# Fitting an antibody to molybdopterin converting factor subunit 1

A helical asparagine, flanked by charged and hydrophobic side chains, marks the centre of this site on archaeal molybdopterin converting factor subunit 1. The binder is an antibody Fv, with heavy (HC) and light (LC) chains each numbered sequentially. All structures and binding effects here are computed, not measured.

Target: MLLKVKYFARFRELAGKGEEDFEVGDGINVLDLKKMILNDHPLLLSYESSMIVARNDNFARDEEYLRAGDEIDFFPPVSGG

Starting design: VH: QVQLKESGPGLVAPSQSLSITCTVSGFSLEVYHVNWVRQPPGKGLEWLGMIRYDGTELYNSALKSRLSISKDNSKSQVFLKMNSLHTDDTARYYCARGDKYAMDYWGQGTTLTVSS VL: DIQMTQSPASLSASVGETVTITCRASGNADNLVAWYQQKQGKSPQLLVYYANRLADGVPSRFSGSGSGTQYSLKINSLQPEDFGSYYCQHEDDTAVTFGGGTKLEIK

Predicted structure:
């Protein structure tokens, strides 16, 4: 299935791009995608536990399964939290 | 319950080919890389290659002409082939899960002896 | 490929001492450095990844540090079970390379 992945704020610089297409197999959840992203973009590793992930404009839980055409957004933690 | 287990022939004659199977459980080969690493008796670790979650293969450049790595995601198996064996290929062969630019889980390894 | 030069090759120390093992990368490793412990007759076990992060279940007496081309593994308050061999490792998008190893012997 094909996904759209987007990087926001400083994650654009750390990933070296603002967005990319991701082709993944069936049965992949948000946690699995996070692992793939970290293995493709090592400068994001420092944010592994604090990065914020949204699926189709809603905050995403790690256990949510992905569907074809999903937009998955990655951005850094909010300051003052 | 992440596990990796290597299975190989044990003893092989020079000039023959090696085939080792890594059977994994507790994780998906569509999410994690798998590395092959060997260790000759009394010596250090030598990386042989990896197959990434997306099927991309990387190889140790000194050995690339003799190596082939493949996988079957549905069977949870990764395969190492090495051609034109030499006695210097005698070693313990490991498969190890790749994550975060490191190898977080290792099999017990299987010993290969190359001898007449 | 980035080569990892590990030192010392062997080290003897007493229980309770603090020891440091170093690796020098032939180019900038970008903190993509891991450390492994291998006890005699066993498989390697991950201690540290991303230069300074402890793997799950690793005692806090282990720590990694470094940046650029210089990386270290420190073992505080050495215990008898820490005897064995230690390896550094670098990985990038082309290759994985290991250091030559350090054999740690307890006096």
């Amino acid at each position: 299935m094909l996904l759209k992945v987007k990087y926001f704020a400083r994650f654009r610089e750390l990933a070296g791009k603002g967005e990319e297409d991701f082709e993944v197999g069936d049965g992949i959840n948000v946690l699995d995608l996070k692992k793939m992203i970290l293995n493709d973009h090592p400068l994001l590793l420092s944010y592994e536990s604090s990065m914020i992930v949204a699926r189709n404009d809603n905050f995403a839980r790690d256990e949510e399964y992905l569907r074809a055409g999903d937009e998955i957004d990655f951005f850094p933690p909010v300051s003052g939290g | 319950q992440v596990q990796l287990k290597e299975s190989g022939p044990g003893l092989v004659a020079p000039s023959q080919s090696l085939s080792i199977t890594c059977t994994v459980s507790g994780f998906s080969l569509e999410v994690y890389h798998v590395n092959w690493v060997r260790q000759p008796p009394g010596k250090g670790l030598e990386w042989l290659g990896m197959i990434r979650y997306d099927g991309t293969e990387l190889y140790n450049s000194a050995l690339k002409s003799r190596l082939s790595i493949s996988k079957d995601n549905s069977k949870s198996q990764v395969f190492l082939k090495m051609n034109s064996l030499h006695t210097d290929d005698t070693a313990r062969y490991y498969c190890a899960r790749g994550d975060k630019y490191a190898m977080d889980y290792w099999g017990q390894g299987t010993t290969l002896t190359v001898s007449s | 490929d980035i080569q990892m030069t590990q030192s010392p090759a062997s080290l003897s120390a007493s229980v309770g001492e603090t020891v440091t093992i170093t690796c020098r990368a032939s180019g900038n490793a970008d903190n993509l450095v891991a450390w492994y412990q291998q006890k005699q007759g066993k498989s390697p076990q991950l201690l540290v990844y991303y230069a300074n992060r402890l793997a799950d279940g690793v005692p806090s007496r282990f720590s990694g540090s470094g940046s650029g081309t210089q990386y270290s593994l420190k073992i505080n308050s050495l215990q008898p079970e820490d005897f064995g061999s230690y390896y550094c490792q670098h990985e990038d998008d082309t290759a994985v390379t290991f250091g030559g190893g350090t054999k740690l012997e307890i006096k």

Binder residues carry HC or LC; unlabelled residues, such as that asparagine, Asn39, belong to the target. The starting design is the initial running best.

## The heavy-chain loops along the helix

The first mutant pairs HC Y32P with HC Y53F. HC Tyr32 packs against and hydrogen-bonds to Lys35, while HC Tyr53 rests on Met36 and hydrogen-bonds to Asp40. The predicted effect on binding, judged against the running best, is a large reduction. No reliable pose emerges. Both hydroxyls are gone and proline restricts the backbone, so either substitution could be responsible.

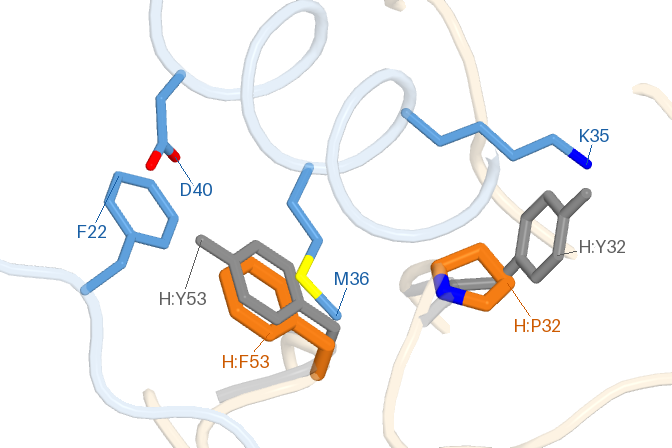
HC Y53F and HC Y32P are overlaid on the earlier pose near Lys35, Met36 and Asp40, with old side chains gray, new ones orange and target residues blue. Dashes in these pictures mark polar contacts in a single prediction; the text goes by what most predictions agree on, which may be fewer bonds.

HC K100W replaces a lysine that lies against Leu45, forms a salt bridge with Glu48 and hydrogen-bonds through its backbone to Asn39. This mutant is predicted to engage the target far less strongly than the running best. Its placement is uncertain, but a bulky, neutral ring probably cannot stand in for a flexible cation beside Glu48.

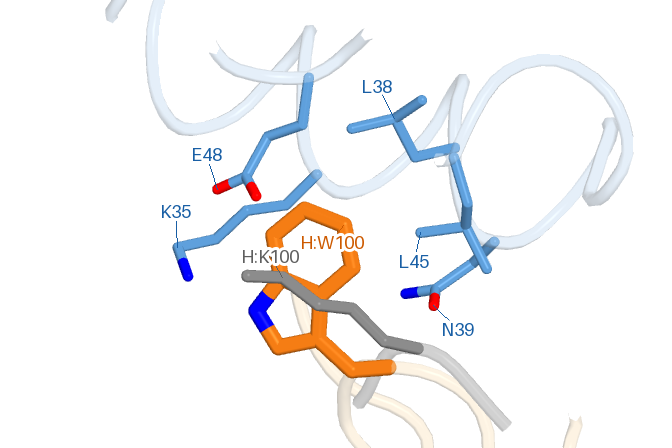
HC K100W is shown with Asn39, Leu45 and Glu48.

HC V31I enlarges a valine nestled against Asp32, Lys35 and Met36, while LC D93T alters a residue without lasting target contact. Modelled binding deteriorates sharply. No dependable pose results; crowding against the helix is possible, though the two substitutions are not separated.

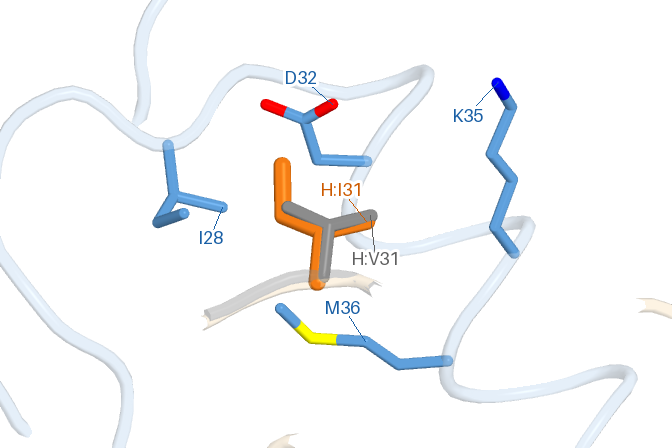
HC V31I is overlaid on the earlier pose near Asp32, Lys35 and Met36.

## Around Asn39 and out to Glu48

HC V31I now accompanies HC D99L and LC R53E. HC Asp99 hydrogen-bonds to Asn39; LC Arg53 pairs with Glu48 and hydrogen-bonds to the backbone of Leu45 and Ser46. Predicted affinity is greatly diminished, and the pose is unresolved. Leucine's side chain cannot hydrogen-bond, and the new glutamate may repel Glu48.

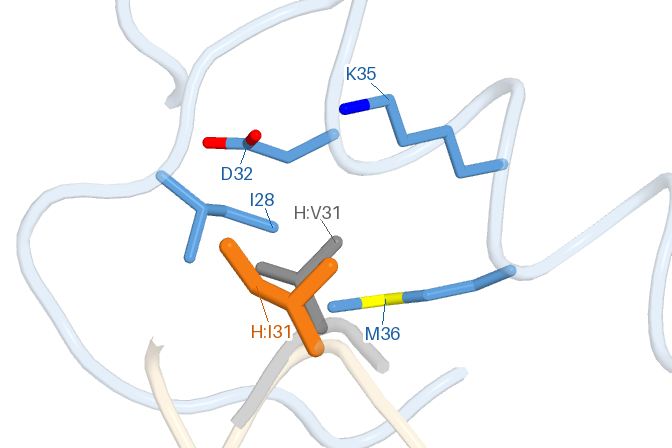
HC V31I is shown with Ile28, Asp32, Lys35 and Met36.

LC R53S alone shortens that partner of Glu48. The computed effect on binding is neutral, and the running best stays. Serine makes no lasting contact, so the arginine's interactions appear dispensable, perhaps because water competes well for exposed polar groups.

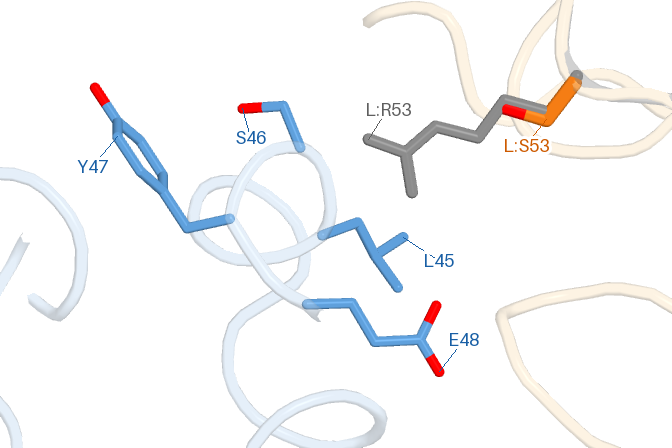
LC R53S is shown with Leu45, Ser46 and Glu48.

HC Y53E, HC D99N and LC R53Y change partners of Asp40, Asn39 and Glu48, respectively. The mutant is expected to bind far more weakly than the running best. It has no trustworthy pose, although repulsion between HC Glu53 and Asp40 is a plausible contributor.

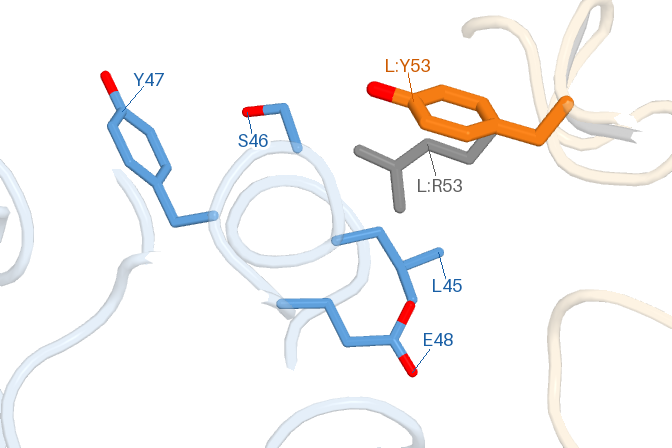
LC R53Y is overlaid on the earlier pose near Leu45, Ser46 and Glu48.

HC Y32F removes the hydroxyl near Lys35, HC R52L replaces an arginine paired with Asp40, and LC L32I reshapes a leucine resting on Pro42. Predicted binding deteriorates greatly. The complex cannot be placed reliably; lost polar contacts and altered packing may both matter.

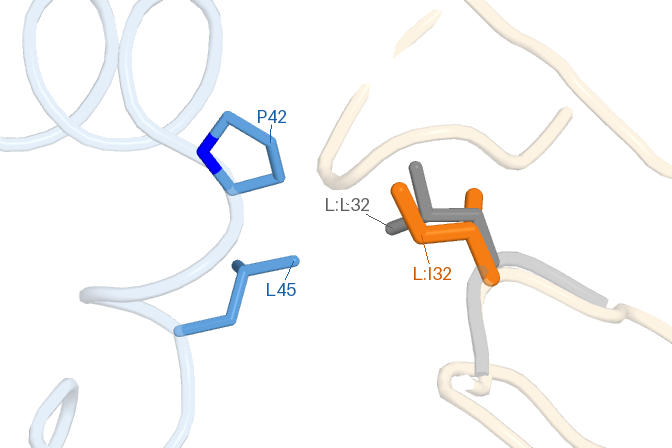
LC L32I is overlaid on the earlier pose near Pro42 and Leu45.

## The surface around Met36

HC Y53M replaces the ring facing Met36 and Asp40. With it come LC Y49R, at a framework tyrosine that grazes Glu48, and LC R53L, at the arginine paired with Glu48. Computed affinity is much diminished, with no convincing pose. Methionine's inability to donate a side-chain hydrogen bond to Asp40 is one possible cause.

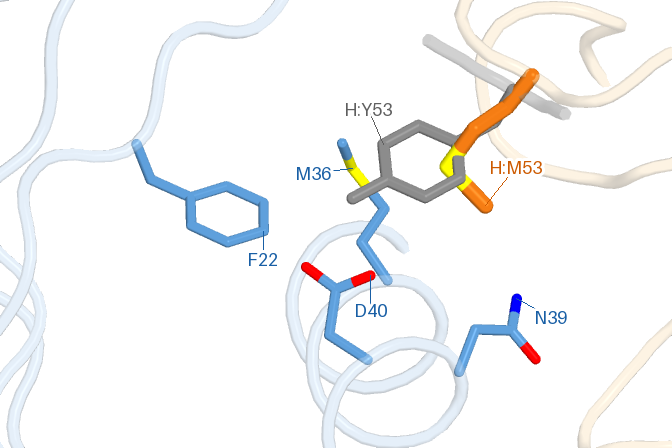
HC Y53M is shown with Phe22, Met36 and Asp40.

HC E30Q, HC V31Y and HC D99Q alter a glutamate brushing Gly25 and Met36, the valine against the helix, and the aspartate bonded to Asn39. The predicted effect is a large reduction in binding. The pose is uncertain. Every mutant enlarging HC Val31 fares badly, suggesting limited room, but each carries other substitutions too.

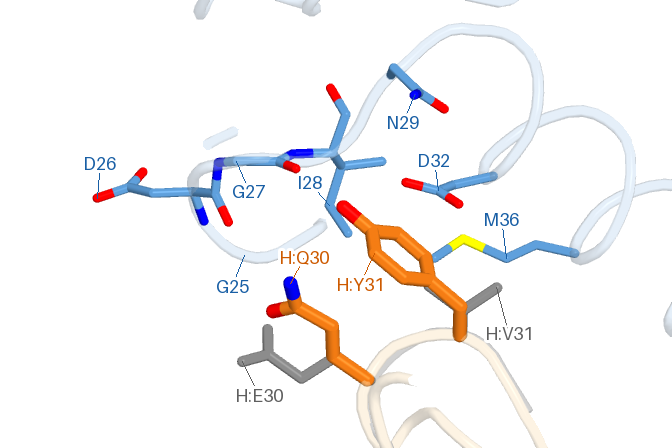
HC V31Y and HC E30Q are overlaid on the earlier pose near Gly25, Ile28, Asp32 and Met36.

HC Y53H puts a smaller ring in place of the tyrosine touching Met36 and Asp40. This mutant is predicted to engage the target more strongly, and becomes the running best. Histidine keeps both the packing and the hydrogen bond, while HC Arg52 gains a hydrogen bond to the Asn39 backbone. A compact ring that still donates to Asp40 may let the loop sit more favorably.

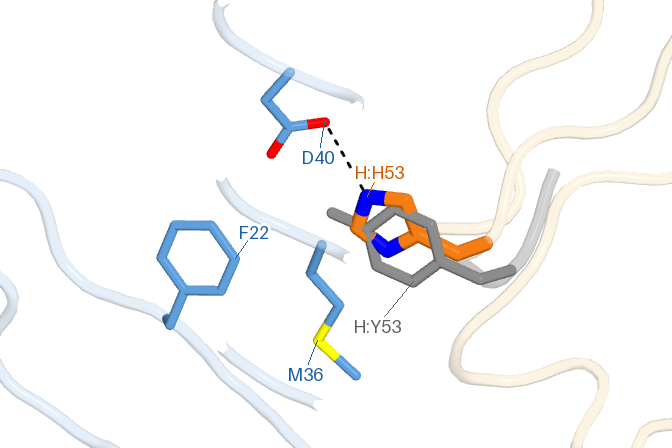
HC Y53H is shown with Phe22, Met36 and Asp40.

## The Pro42 and Leu45 patch

LC Y50N replaces a tyrosine lying across Leu45 and Ser46. Relative to the running best, modelled binding deteriorates, so tyrosine stays. Asparagine touches only Leu45, and LC Arg53 loses its hydrogen bond to that residue's backbone. The broad ring probably covers this patch better.

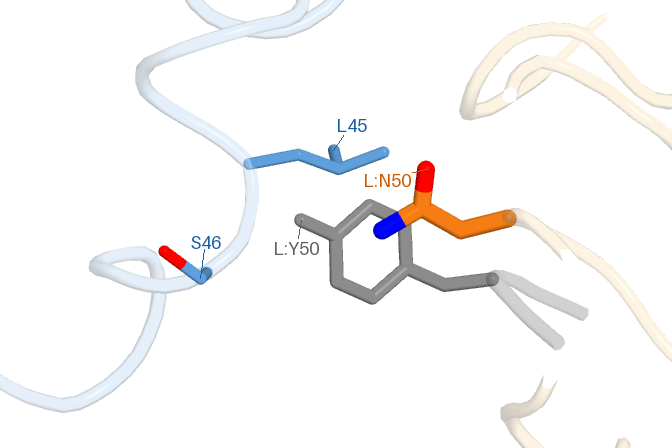
LC Y50N is shown with Leu45 and Ser46.

HC K100R changes the lysine paired with Glu48. Its companion, HC Y101W, replaces a tyrosine that now hydrogen-bonds to the Leu38 and Asn39 backbones and packs against Asn39, Pro42 and Leu45. Predicted affinity improves, and both substitutions join the running best.

Arginine preserves the lysine's contacts, including the salt bridge. Tryptophan keeps the Leu38 hydrogen bond and lies against Asn39, Asp40 and Pro42. The larger ring may fit this surface better, though neither substitution is tested alone.

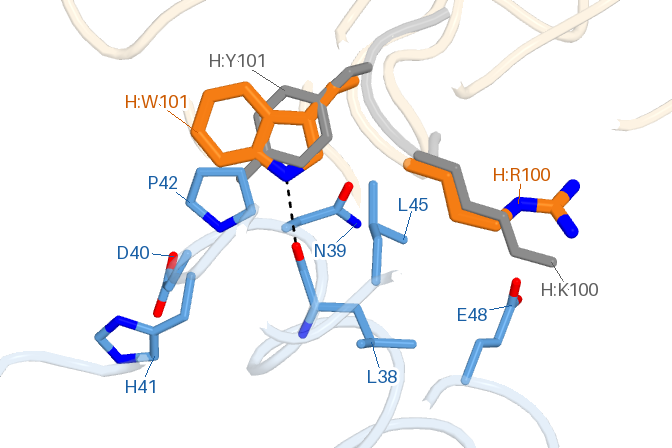
HC Y101W and HC K100R are shown with Leu38, Asn39, Pro42, Leu45 and Glu48.

## The rim and the approach to Asp40

HC E30Q returns alongside HC H33N and LC N52D. In the running best, HC Glu30 hydrogen-bonds to the Gly25 backbone, HC His33 packs against Asn39, and LC Asn52 has no persistent contact. The computed effect on binding is an improvement, and all three are carried forward.

HC Gln30 keeps the hydrogen bond and adds packing against Val24 and Ile28. HC Asn33 only grazes Asn39, and LC Asp52 remains out of steady contact. A neutral amide may suit a rim containing Asp26, but the credit cannot be assigned. Notice that a substitution from a losing combination can reappear in a winning one.

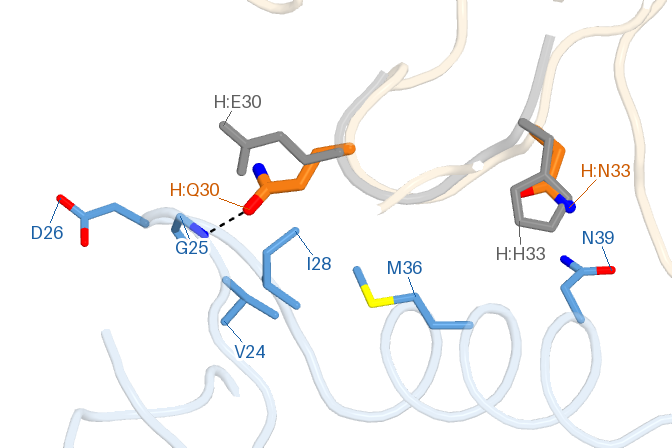
HC E30Q and HC H33N are shown with Val24, Gly25, Ile28 and Asn39.

HC H53E replaces the histidine contacting Met36 and Asp40, and HC D99Y replaces an aspartate now only brushing Asn39. The mutant is expected to engage the target far less strongly than the running best. No reliable pose emerges. Glutamate may again repel Asp40, and tyrosine may crowd the centre.

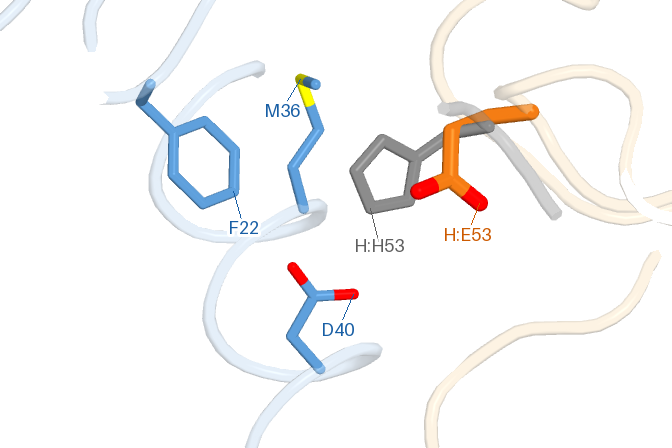
HC H53E is shown with Phe22, Met36 and Asp40.

HC D54N neutralizes a loop residue with no stable target contact. Predicted binding persists essentially unchanged, and the substitution is not kept. Asparagine also finds no partner, suggesting that this charge matters little.

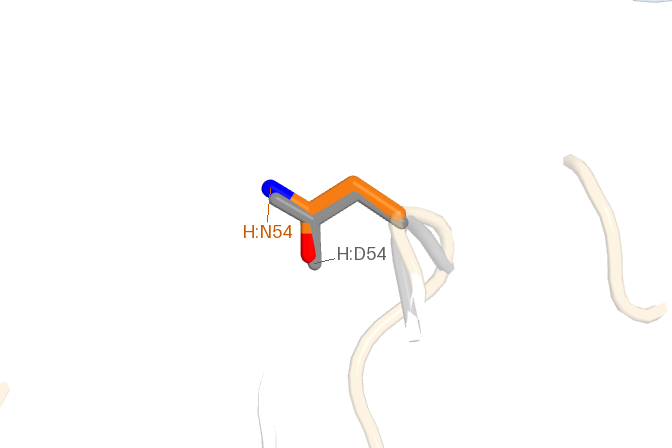
HC D54N is shown, with no target residue close enough to draw.

LC A95S adds a hydroxyl to a residue lying off the interface. Computed affinity is retained, and the running best stands. Serine likewise makes no lasting contact, presumably being too distant.

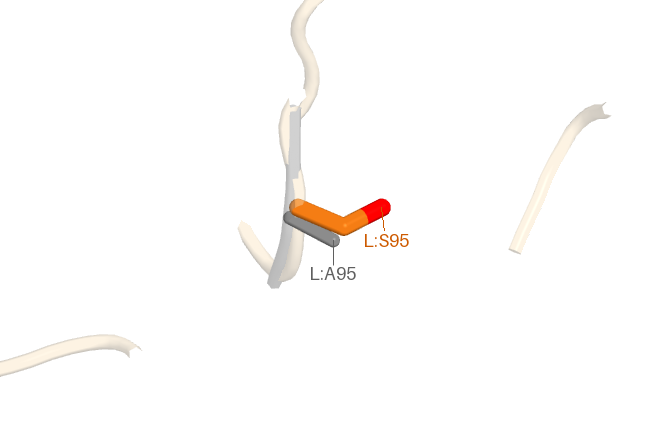
LC A95S is shown, with no target residue near enough to include.

HC R52K replaces the arginine bonded to Asp40 and the Asn39 backbone. It comes with HC G98D, at a glycine grazing Asn39, and LC D92S, at a residue without steady contact. The predicted effect on binding is neutral, so none is adopted. Lysine loses both arginine interactions, while contacts at the other positions are unchanged. The contacts do not explain this tolerance.

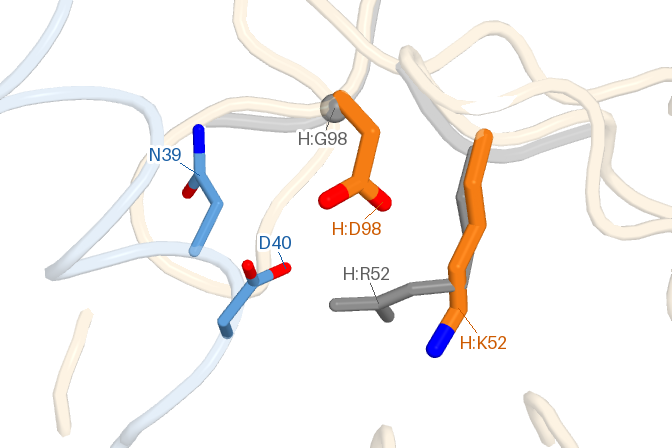
HC R52K and HC G98D are shown with Asn39 and Asp40.

## The whole interface

The overall best carries HC E30Q, HC H33N, HC Y53H, HC K100R, HC Y101W and LC N52D. Its predicted binding is far better than the starting design's, with moderate confidence in the modelled interface.

Final design: VH: QVQLKESGPGLVAPSQSLSITCTVSGFSLQVYNVNWVRQPPGKGLEWLGMIRHDGTELYNSALKSRLSISKDNSKSQVFLKMNSLHTDDTARYYCARGDRWAMDYWGQGTTLTVSS VL: DIQMTQSPASLSASVGETVTITCRASGNADNLVAWYQQKQGKSPQLLVYYADRLADGVPSRFSGSGSGTQYSLKINSLQPEDFGSYYCQHEDDTAVTFGGGTKLEIK

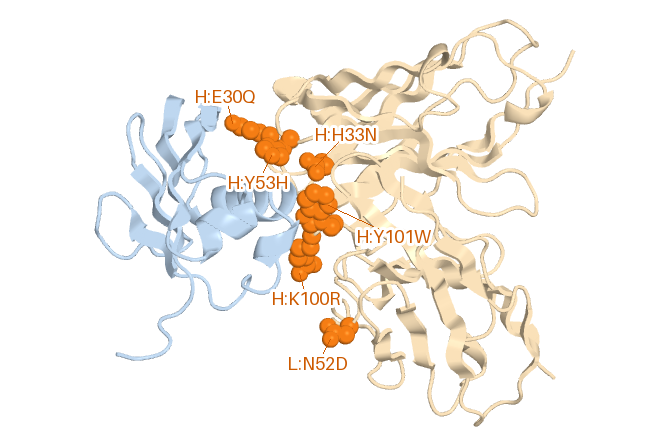
The final complex shows the target in pale blue and the binder in pale orange, with substituted side chains as orange spheres.

The predictions favor a binder that surrounds Asn39 with heavy-chain loops. HC position 53 suits a compact ring that packs against Met36 and hydrogen-bonds to Asp40; histidine there is the only gain traced to a single substitution. HC position 100 suits a long cation reaching Glu48, and HC position 101 a large aromatic donor spanning Asn39 and Pro42. At the edges, HC Gln30 meets Val24, Gly25 and Ile28, HC Val31 and HC Tyr32 lie along the helix, LC Leu32 meets Pro42, and LC Tyr50 covers Leu45 and Ser46.

The predictions disfavor tryptophan at HC position 100 and shrinking LC Tyr50 to asparagine. On weaker evidence from combined substitutions, they also discourage enlarging HC Val31, replacing HC Tyr32 or HC Asp99, and placing acids opposite Asp40 or Glu48. Not every salt bridge needs protecting: those of LC Arg53 and HC Arg52 each disappear in a mutant whose predicted binding holds.